Substitutions in a minibinder against an ArsR-type helix-turn-helix protein

The target is the HTH arsR-type domain-containing protein from Chloroflexi bacterium RBG_16_64_43.

Target sequence: MDHGNLTLEVQAHLLRTLAHPARLYILQLLRSGEVCVCHIQAVLGERQAAISQHLMALRAANLVRTRKEGLRVYYRIAQPHLLEALDNLRPLAIGAAGANARRAPRLRLMPSRGRCTCPRCQPGPKASSP

Starting minibinder sequence: SSLKERGYRLFLREMKKMGKNLMNLSDDDFDRLKEAQRKFAEEEGEDAEEMVAKFEMFMFYIFADPKDPEKTFKEVFQ

Co-folded model of the target and the binder:
Amino acid sequence: MDHGNLTLEVQAHLLRTLAHPARLYILQLLRSGEVCVCHIQAVLGERQAAISQHLMALRAANLVRTRKEGLRVYYRIAQPHLLEALDNLRPLAIGAAGANARRAPRLRLMPSRGRCTCPRCQPGPKASSP
Amino acid sequence: SSLKERGYRLFLREMKKMGKNLMNLSDDDFDRLKEAQRKFAEEEGEDAEEMVAKFEMFMFYIFADPKDPEKTFKEVFQ
């Protein structure tokens, strides 16, 4: 058995899953800890179907994990080495892109207008948390 | 049957009519699903904006964990 080919197929599948700017952006949002889906949607500004499809793909690939609490769904990174790999990929991607890398949009980590009621977006008292 | 059960059956019926599953829903499909719930709420004398908001949360829940969508629907709409 040539398990070198199996390794390449697994790597290709992972790369295919990650080959979406929105998915990379979601993973960057999760760097600081778990984030509710409403916050993710508010920051990306994408509609519900698009966000749900990206999150489902990331979850199916075991890159994120979910937790439900009340009427909220939280996502977190499931693979710690993932963020390290993405950090290492960044200078390669910048070098390959050349002049186009200088026009990359800045990351937003908070919504421009708060529609999310999660604790991260609504920094009020924490009386409803145990 | 309860309002919650009828709302869930409406969701299933609309999904079947569209021939879609969670893997291939578009934003237009979501708009259609939300509009069906809105009309259902109006026909039942319920708050349509609240019904649509709960339906949006239901959809986020089943994308996160699709194991028992009927139970999830009833929990969200309780």

Every structure and every change in binding described here comes from prediction, not from measurement.

1. With D27→Y in place in its second helix, the binder is predicted to underperform the starting design. A small acidic side chain becomes a large aromatic one, but neither version can be placed reliably on the target, so no contact explains the difference. The starting design remains the current lead.

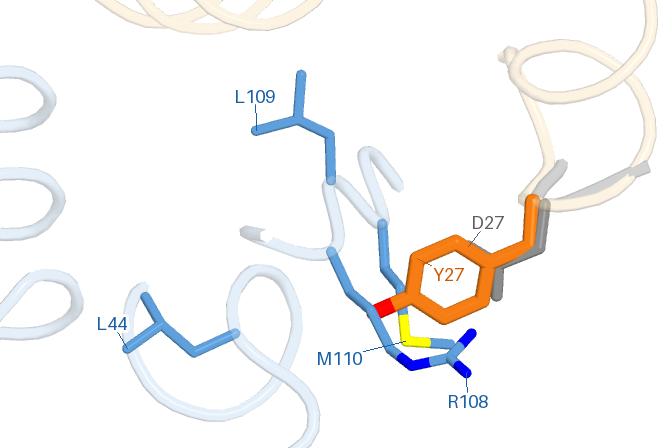
D27→Y near target L44, R108, L109 and M110, with the earlier binder overlaid on the mutant's pose; the old side chain is gray, the new one orange and target residues blue. The close-ups each come from a single predicted structure, whose polar contacts are dashed; some don't hold up in repeat predictions, and the text doesn't count them.

2. Predicted affinity following L25→M and S26→W decreases relative to the current lead. These loop substitutions offer a flexible sulfur-containing side chain and a broad ring, yet the binding mode stays uncertain. Both are dropped.

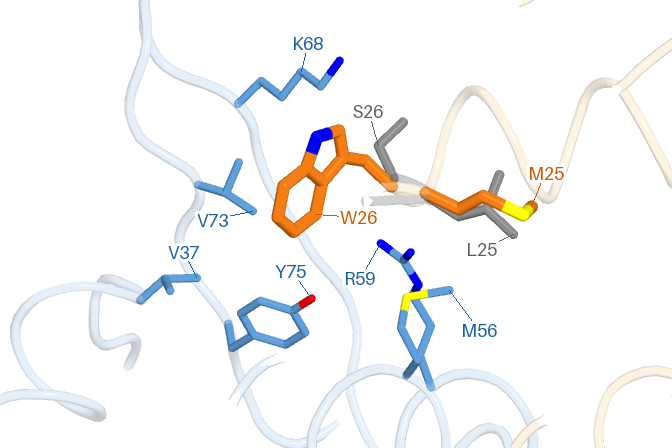
L25→M and S26→W near target V37, M56, R59, K68, V73 and Y75, with the earlier binder overlaid on the mutant's pose.

3. The computed effect of A64→R on binding is negative. A long cationic side chain replaces a methyl group in the binder's third helix without establishing a dependable interface, and the alanine stays.

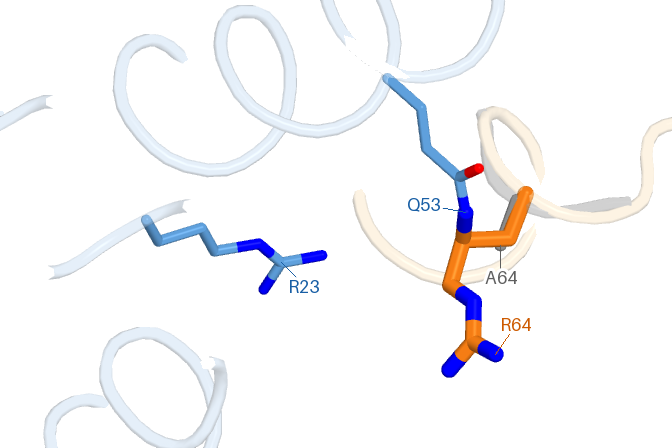
A64→R near target R23 and Q53, with the earlier binder overlaid on the mutant's pose.

4. The mutant carrying L25→M and D31→V is predicted to bind worse than the current lead. Here the loop methionine accompanies the loss of a charge from the second helix. Valine generally suits helices poorly, but without a trustworthy complex neither substitution can be singled out.

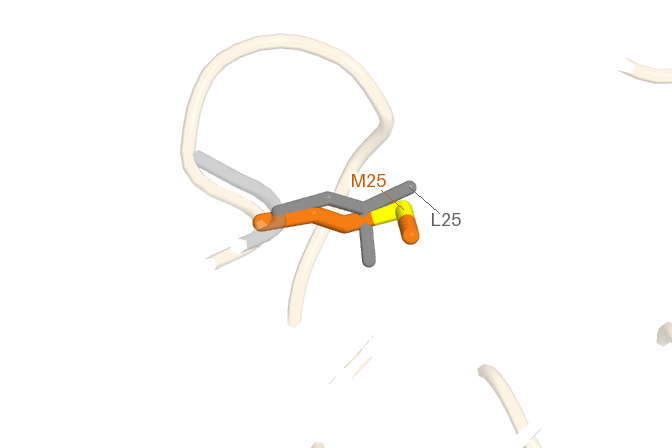
L25→M, with the earlier binder overlaid on the mutant's pose and no target residue near enough to draw.

5. Next come D27→Y and D31→Q, and modelled binding worsens. The pair removes acidic side chains about one turn apart on the second helix. Where the binder sits is still unresolved, and both aspartates are retained.

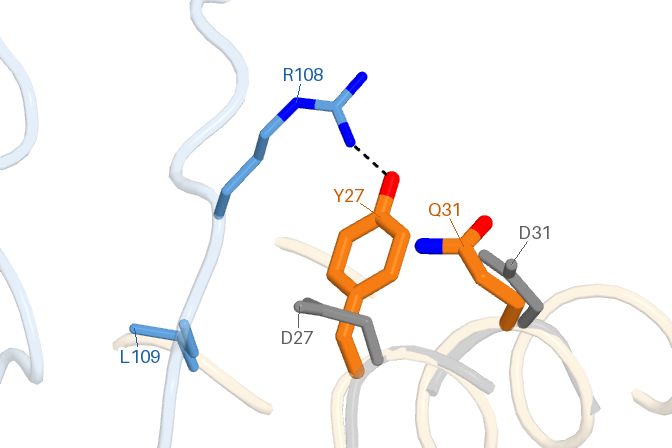
D27→Y and D31→Q near target R108 and L109, with the earlier binder overlaid on the mutant's pose.

6. With L22→M in place, the binder is expected to fall short of the current lead. This loop substitution keeps the side chain hydrophobic while removing its branch. No reliable contacts are available to account for the result.

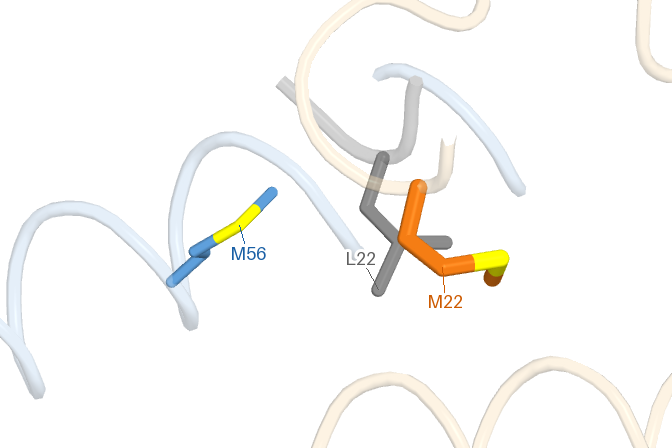
L22→M beside target M56.

7. Following F63→L and P66→Y, computed affinity decreases. The third helix loses an aromatic ring, while the loop after it gains one and gives up the rigidity of proline. The binder still has no settled position, and neither change is kept.

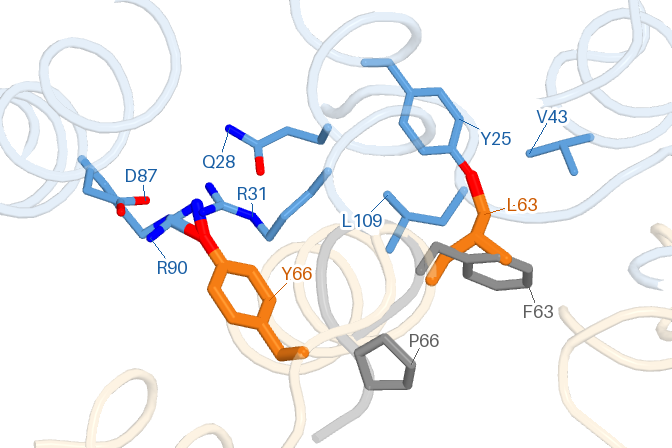
F63→L and P66→Y with target residues including Y25, Q28, R31 and R90, the earlier binder overlaid on the mutant's pose.

8. The predicted effect of E56→S on binding is negative. The substitution shortens and neutralizes a side chain in the third helix, but the geometry of the complex is too uncertain to suggest why that matters.

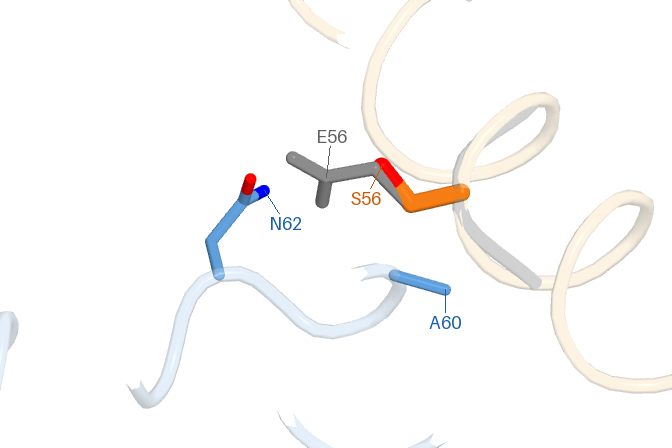
E56→S near target A60 and N62, with the earlier binder overlaid on the mutant's pose.

9. For the mutant with E56→D and A64→I, modelled binding is worse. Both lie in the third helix, where one keeps the charge on a shorter side chain and the other adds branched bulk. No credible interface emerges, so the starting design is still the current lead.

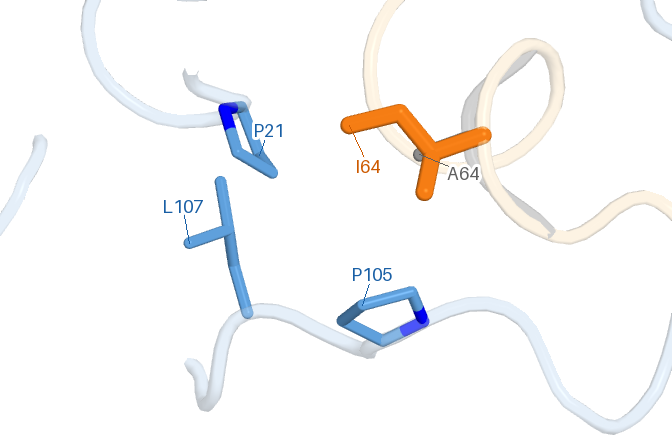
A64→I near target P21, P105 and L107, with the earlier binder overlaid on the mutant's pose.

10. The substitutions here are M23→Q and F60→D, and predicted binding improves. The binder now takes a well-defined position. Its loop residue Q23 rests against target M56, while D60, in the third helix, lies against target V37 and hydrogen-bonds to target Q48. A carboxylate can accept a hydrogen bond from a glutamine amide, which phenylalanine cannot do in the same way, and this directional contact may help fix the orientation. Neither substitution is tested alone, however, so the credit belongs to the pair. This mutant becomes the current lead.

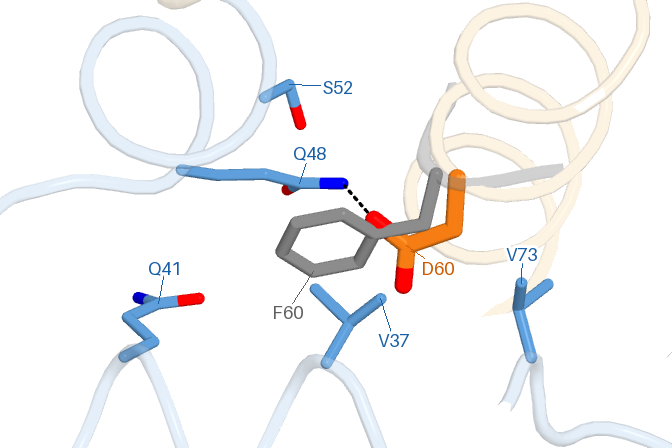
F60→D among target V37, Q41, Q48, S52 and V73.

11. With P66→R in place, the binder is predicted to underperform the current lead by a wide margin. Binder P66, in the loop after the third helix, only grazes target R59, yet the mutant no longer has a dependable binding mode. Proline may hold the loop in a useful shape, or the new arginine may be repelled by target R59. The proline is retained.

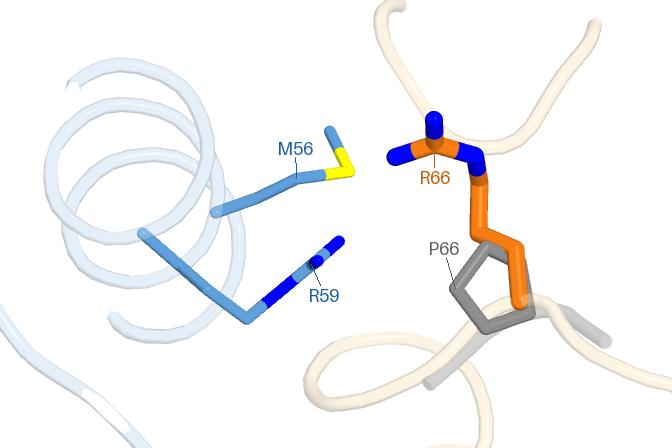
P66→R near target M56 and R59, with the mutant overlaid on the earlier design's pose.

12. Expected affinity following E56→K and Y61→T decreases against the current lead. In the third helix, binder E56 hydrogen-bonds through its backbone to target Q48, whereas K56 lies against Q48 and hydrogen-bonds to target Q41. Binder Y61 covers target K68, L71 and V73 and bonds to the backbone of target G70; the smaller T61 reaches only K68. Elsewhere, the salt bridge to target R47 passes from binder D31 to D27, which also gains a hydrogen bond to the target Q48 backbone, and binder K34 no longer sits close to the like charge of R47. Lost hydrophobic coverage plausibly outweighs the gains, though the charge reversal at position 56 may contribute. Both substitutions are dropped.

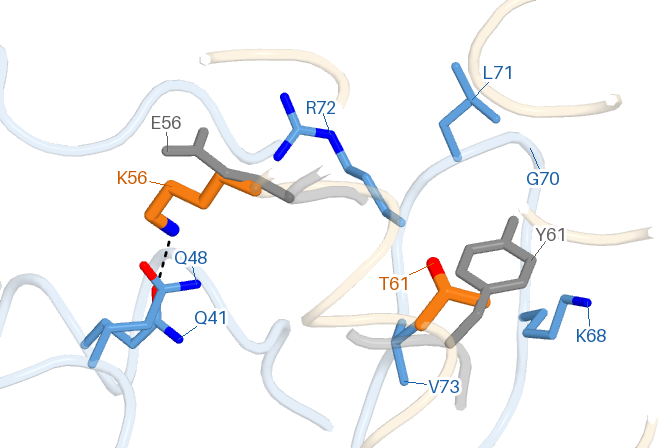
E56→K and Y61→T with target residues including Q41, Q48, K68, G70, L71 and V73.

13. The modelled effect of Y61→L on binding is positive. Leucine gives up the hydrogen bond to the target G70 backbone but keeps the contacts with target K68, L71 and V73. Target K68 also changes its salt-bridge partner from binder D65 to E75, in the fourth helix. Taken together, tyrosine, threonine and leucine suggest that this patch needs a nonpolar side chain large enough to span it, and that an aromatic ring and a hydroxyl are dispensable. The new salt bridge may help as well. Y61→L joins the current lead.

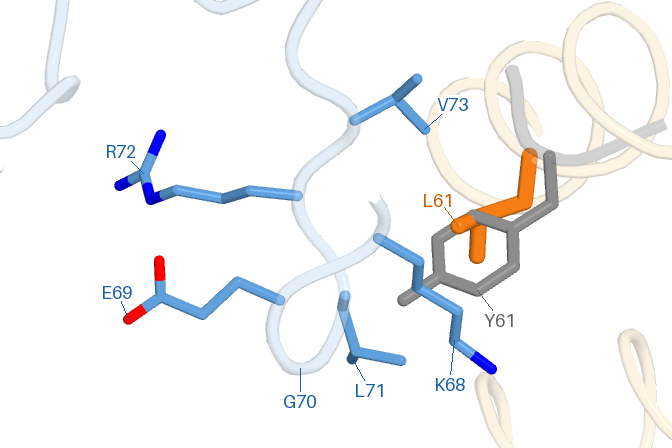
Y61→L beside the target segment from K68 to V73.

14. The E56→L mutant is predicted to bind far worse than the current lead. Binder E56 makes its hydrogen bond to target Q48 through the backbone, which leucine could in principle preserve, but the mutant cannot be positioned with any certainty. That contact alone does not explain the loss. Since the mutant with lysine here kept a defined interface, the position may tolerate polar side chains better than hydrophobic ones, although no replacement has been favored over glutamate. E56 stays.

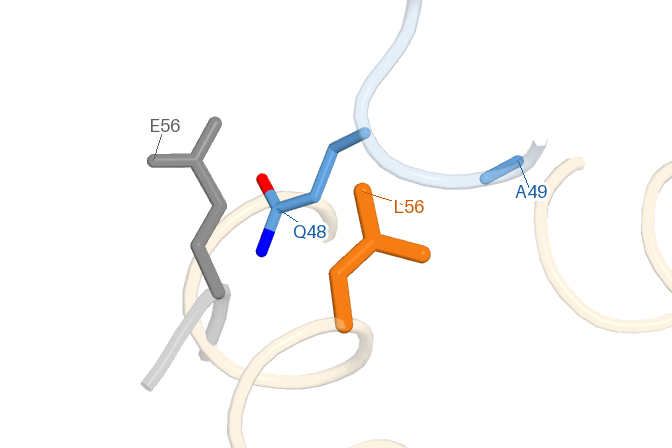
E56→L near target Q48 and A49.

15. The substitution here is F30→M, and computed binding improves greatly. Both side chains, in the binder's second helix, lean against target Q48. With methionine, nearby binder D27 gains a hydrogen bond to the backbone of that glutamine, while binder L22 loses contact with target M56. A slimmer, more flexible side chain may let the helix settle more closely against the target. The same hydrogen bond appears in mutant 12, so it does not guarantee a gain when other contacts are sacrificed. F30→M is carried into the current lead.

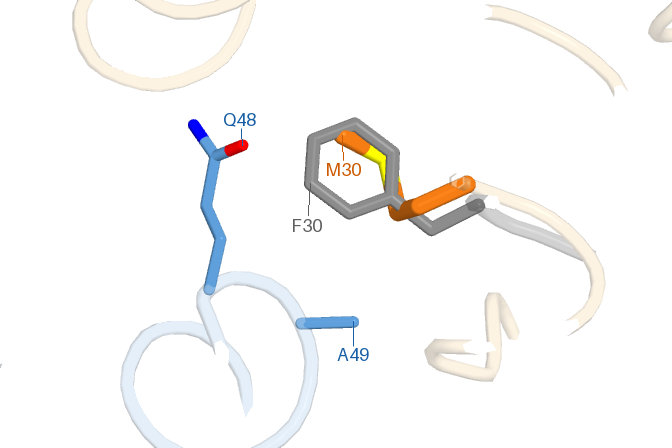
F30→M beside target Q48 and A49.

16. With D28→W and K71→A in place, the binder roughly matches the current lead in predicted binding. These positions, in the second and fourth helices, make no lasting contact with the target before or after substitution. That may be why such large changes in size and charge have little net effect. Neither is adopted.

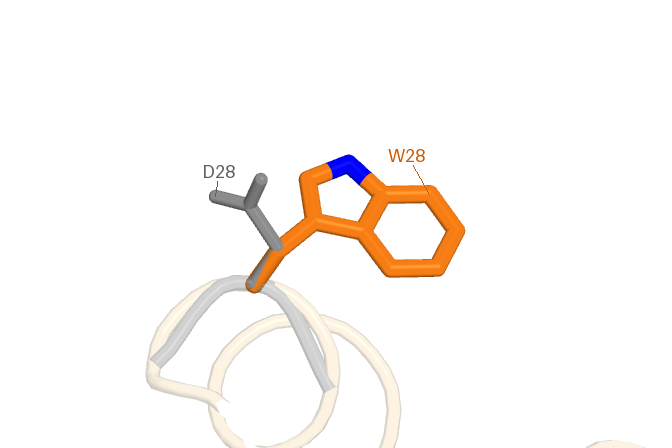
D28→W, with no target residue near enough to draw.

17. Predicted affinity following K4→R decreases sharply relative to the current lead. The substitution preserves a positive charge in the first helix, and neither side chain engages the target persistently. Even so, binder D27 loses its hydrogen bonds to the backbone of target Q48 and A50, and binder A64 loses contact with target T66. An indirect shift in how the helices sit is possible, but the contacts do not reveal its cause. K4 is retained.

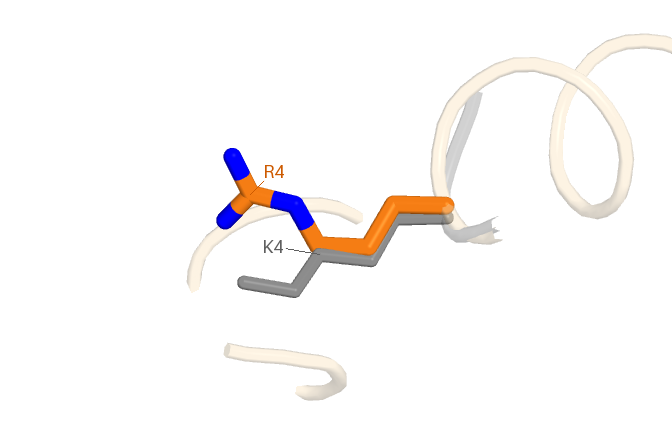
K4→R, with no target residue close enough to appear.

The best design is mutant 15, which carries M23→Q, F30→M, F60→D and Y61→L. It is predicted to bind far better than the starting design, through a confidently modelled interface.

Final sequence: SSLKERGYRLFLREMKKMGKNLQNLSDDDMDRLKEAQRKFAEEEGEDAEEMVAKFEMFMDLIFADPKDPEKTFKEVFQ

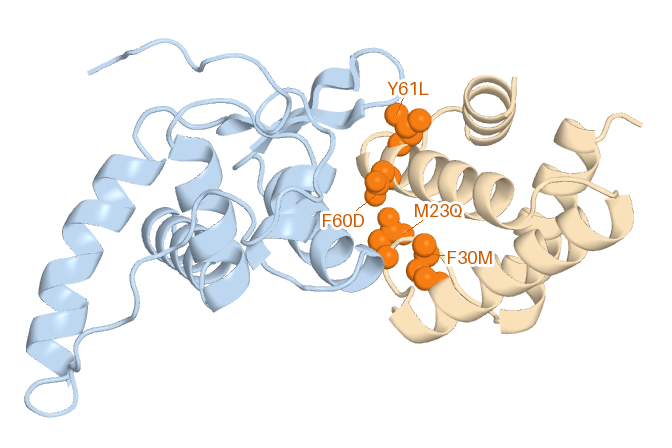
The whole final complex, with the target pale blue, the binder pale orange and the side chains that differ from the start shown as orange spheres.

The predictions favor a binder that surrounds target Q48 and the start of its helix with acidic groups and modest bulk. Binder D27 hydrogen-bonds to the backbone of target Q48, A49 and A50, a natural role for aspartate at a helix's amino end, and binder D31 forms a salt bridge with target R47. Against Q48, flexible methionine is strongly preferred to phenylalanine at binder position 30. Binder D60 and the backbone of E56 hydrogen-bond to the same glutamine, while the backbone of binder L22 and L25 holds target Q53. Binder Q23, introduced alongside D60, makes no steady contact in the final complex.

Along the rest of the third helix, the predictions favor nonpolar side chains. Binder L61 spans target K68, L71 and V73, supported by binder M57 on L71 and by a salt bridge from binder E75 to K68. Binder F63 covers target S52 and M56, and the small binder A64 fits against target T66 and V73 while its backbone bonds to target R59.

The predictions disfavor leucine at binder position 56, arginine in place of binder P66 or K4, and a short polar residue at 61 combined with lysine at 56. They also advise caution with residues that touch the target little or not at all, since even a conservative substitution there can disturb the modelled interface.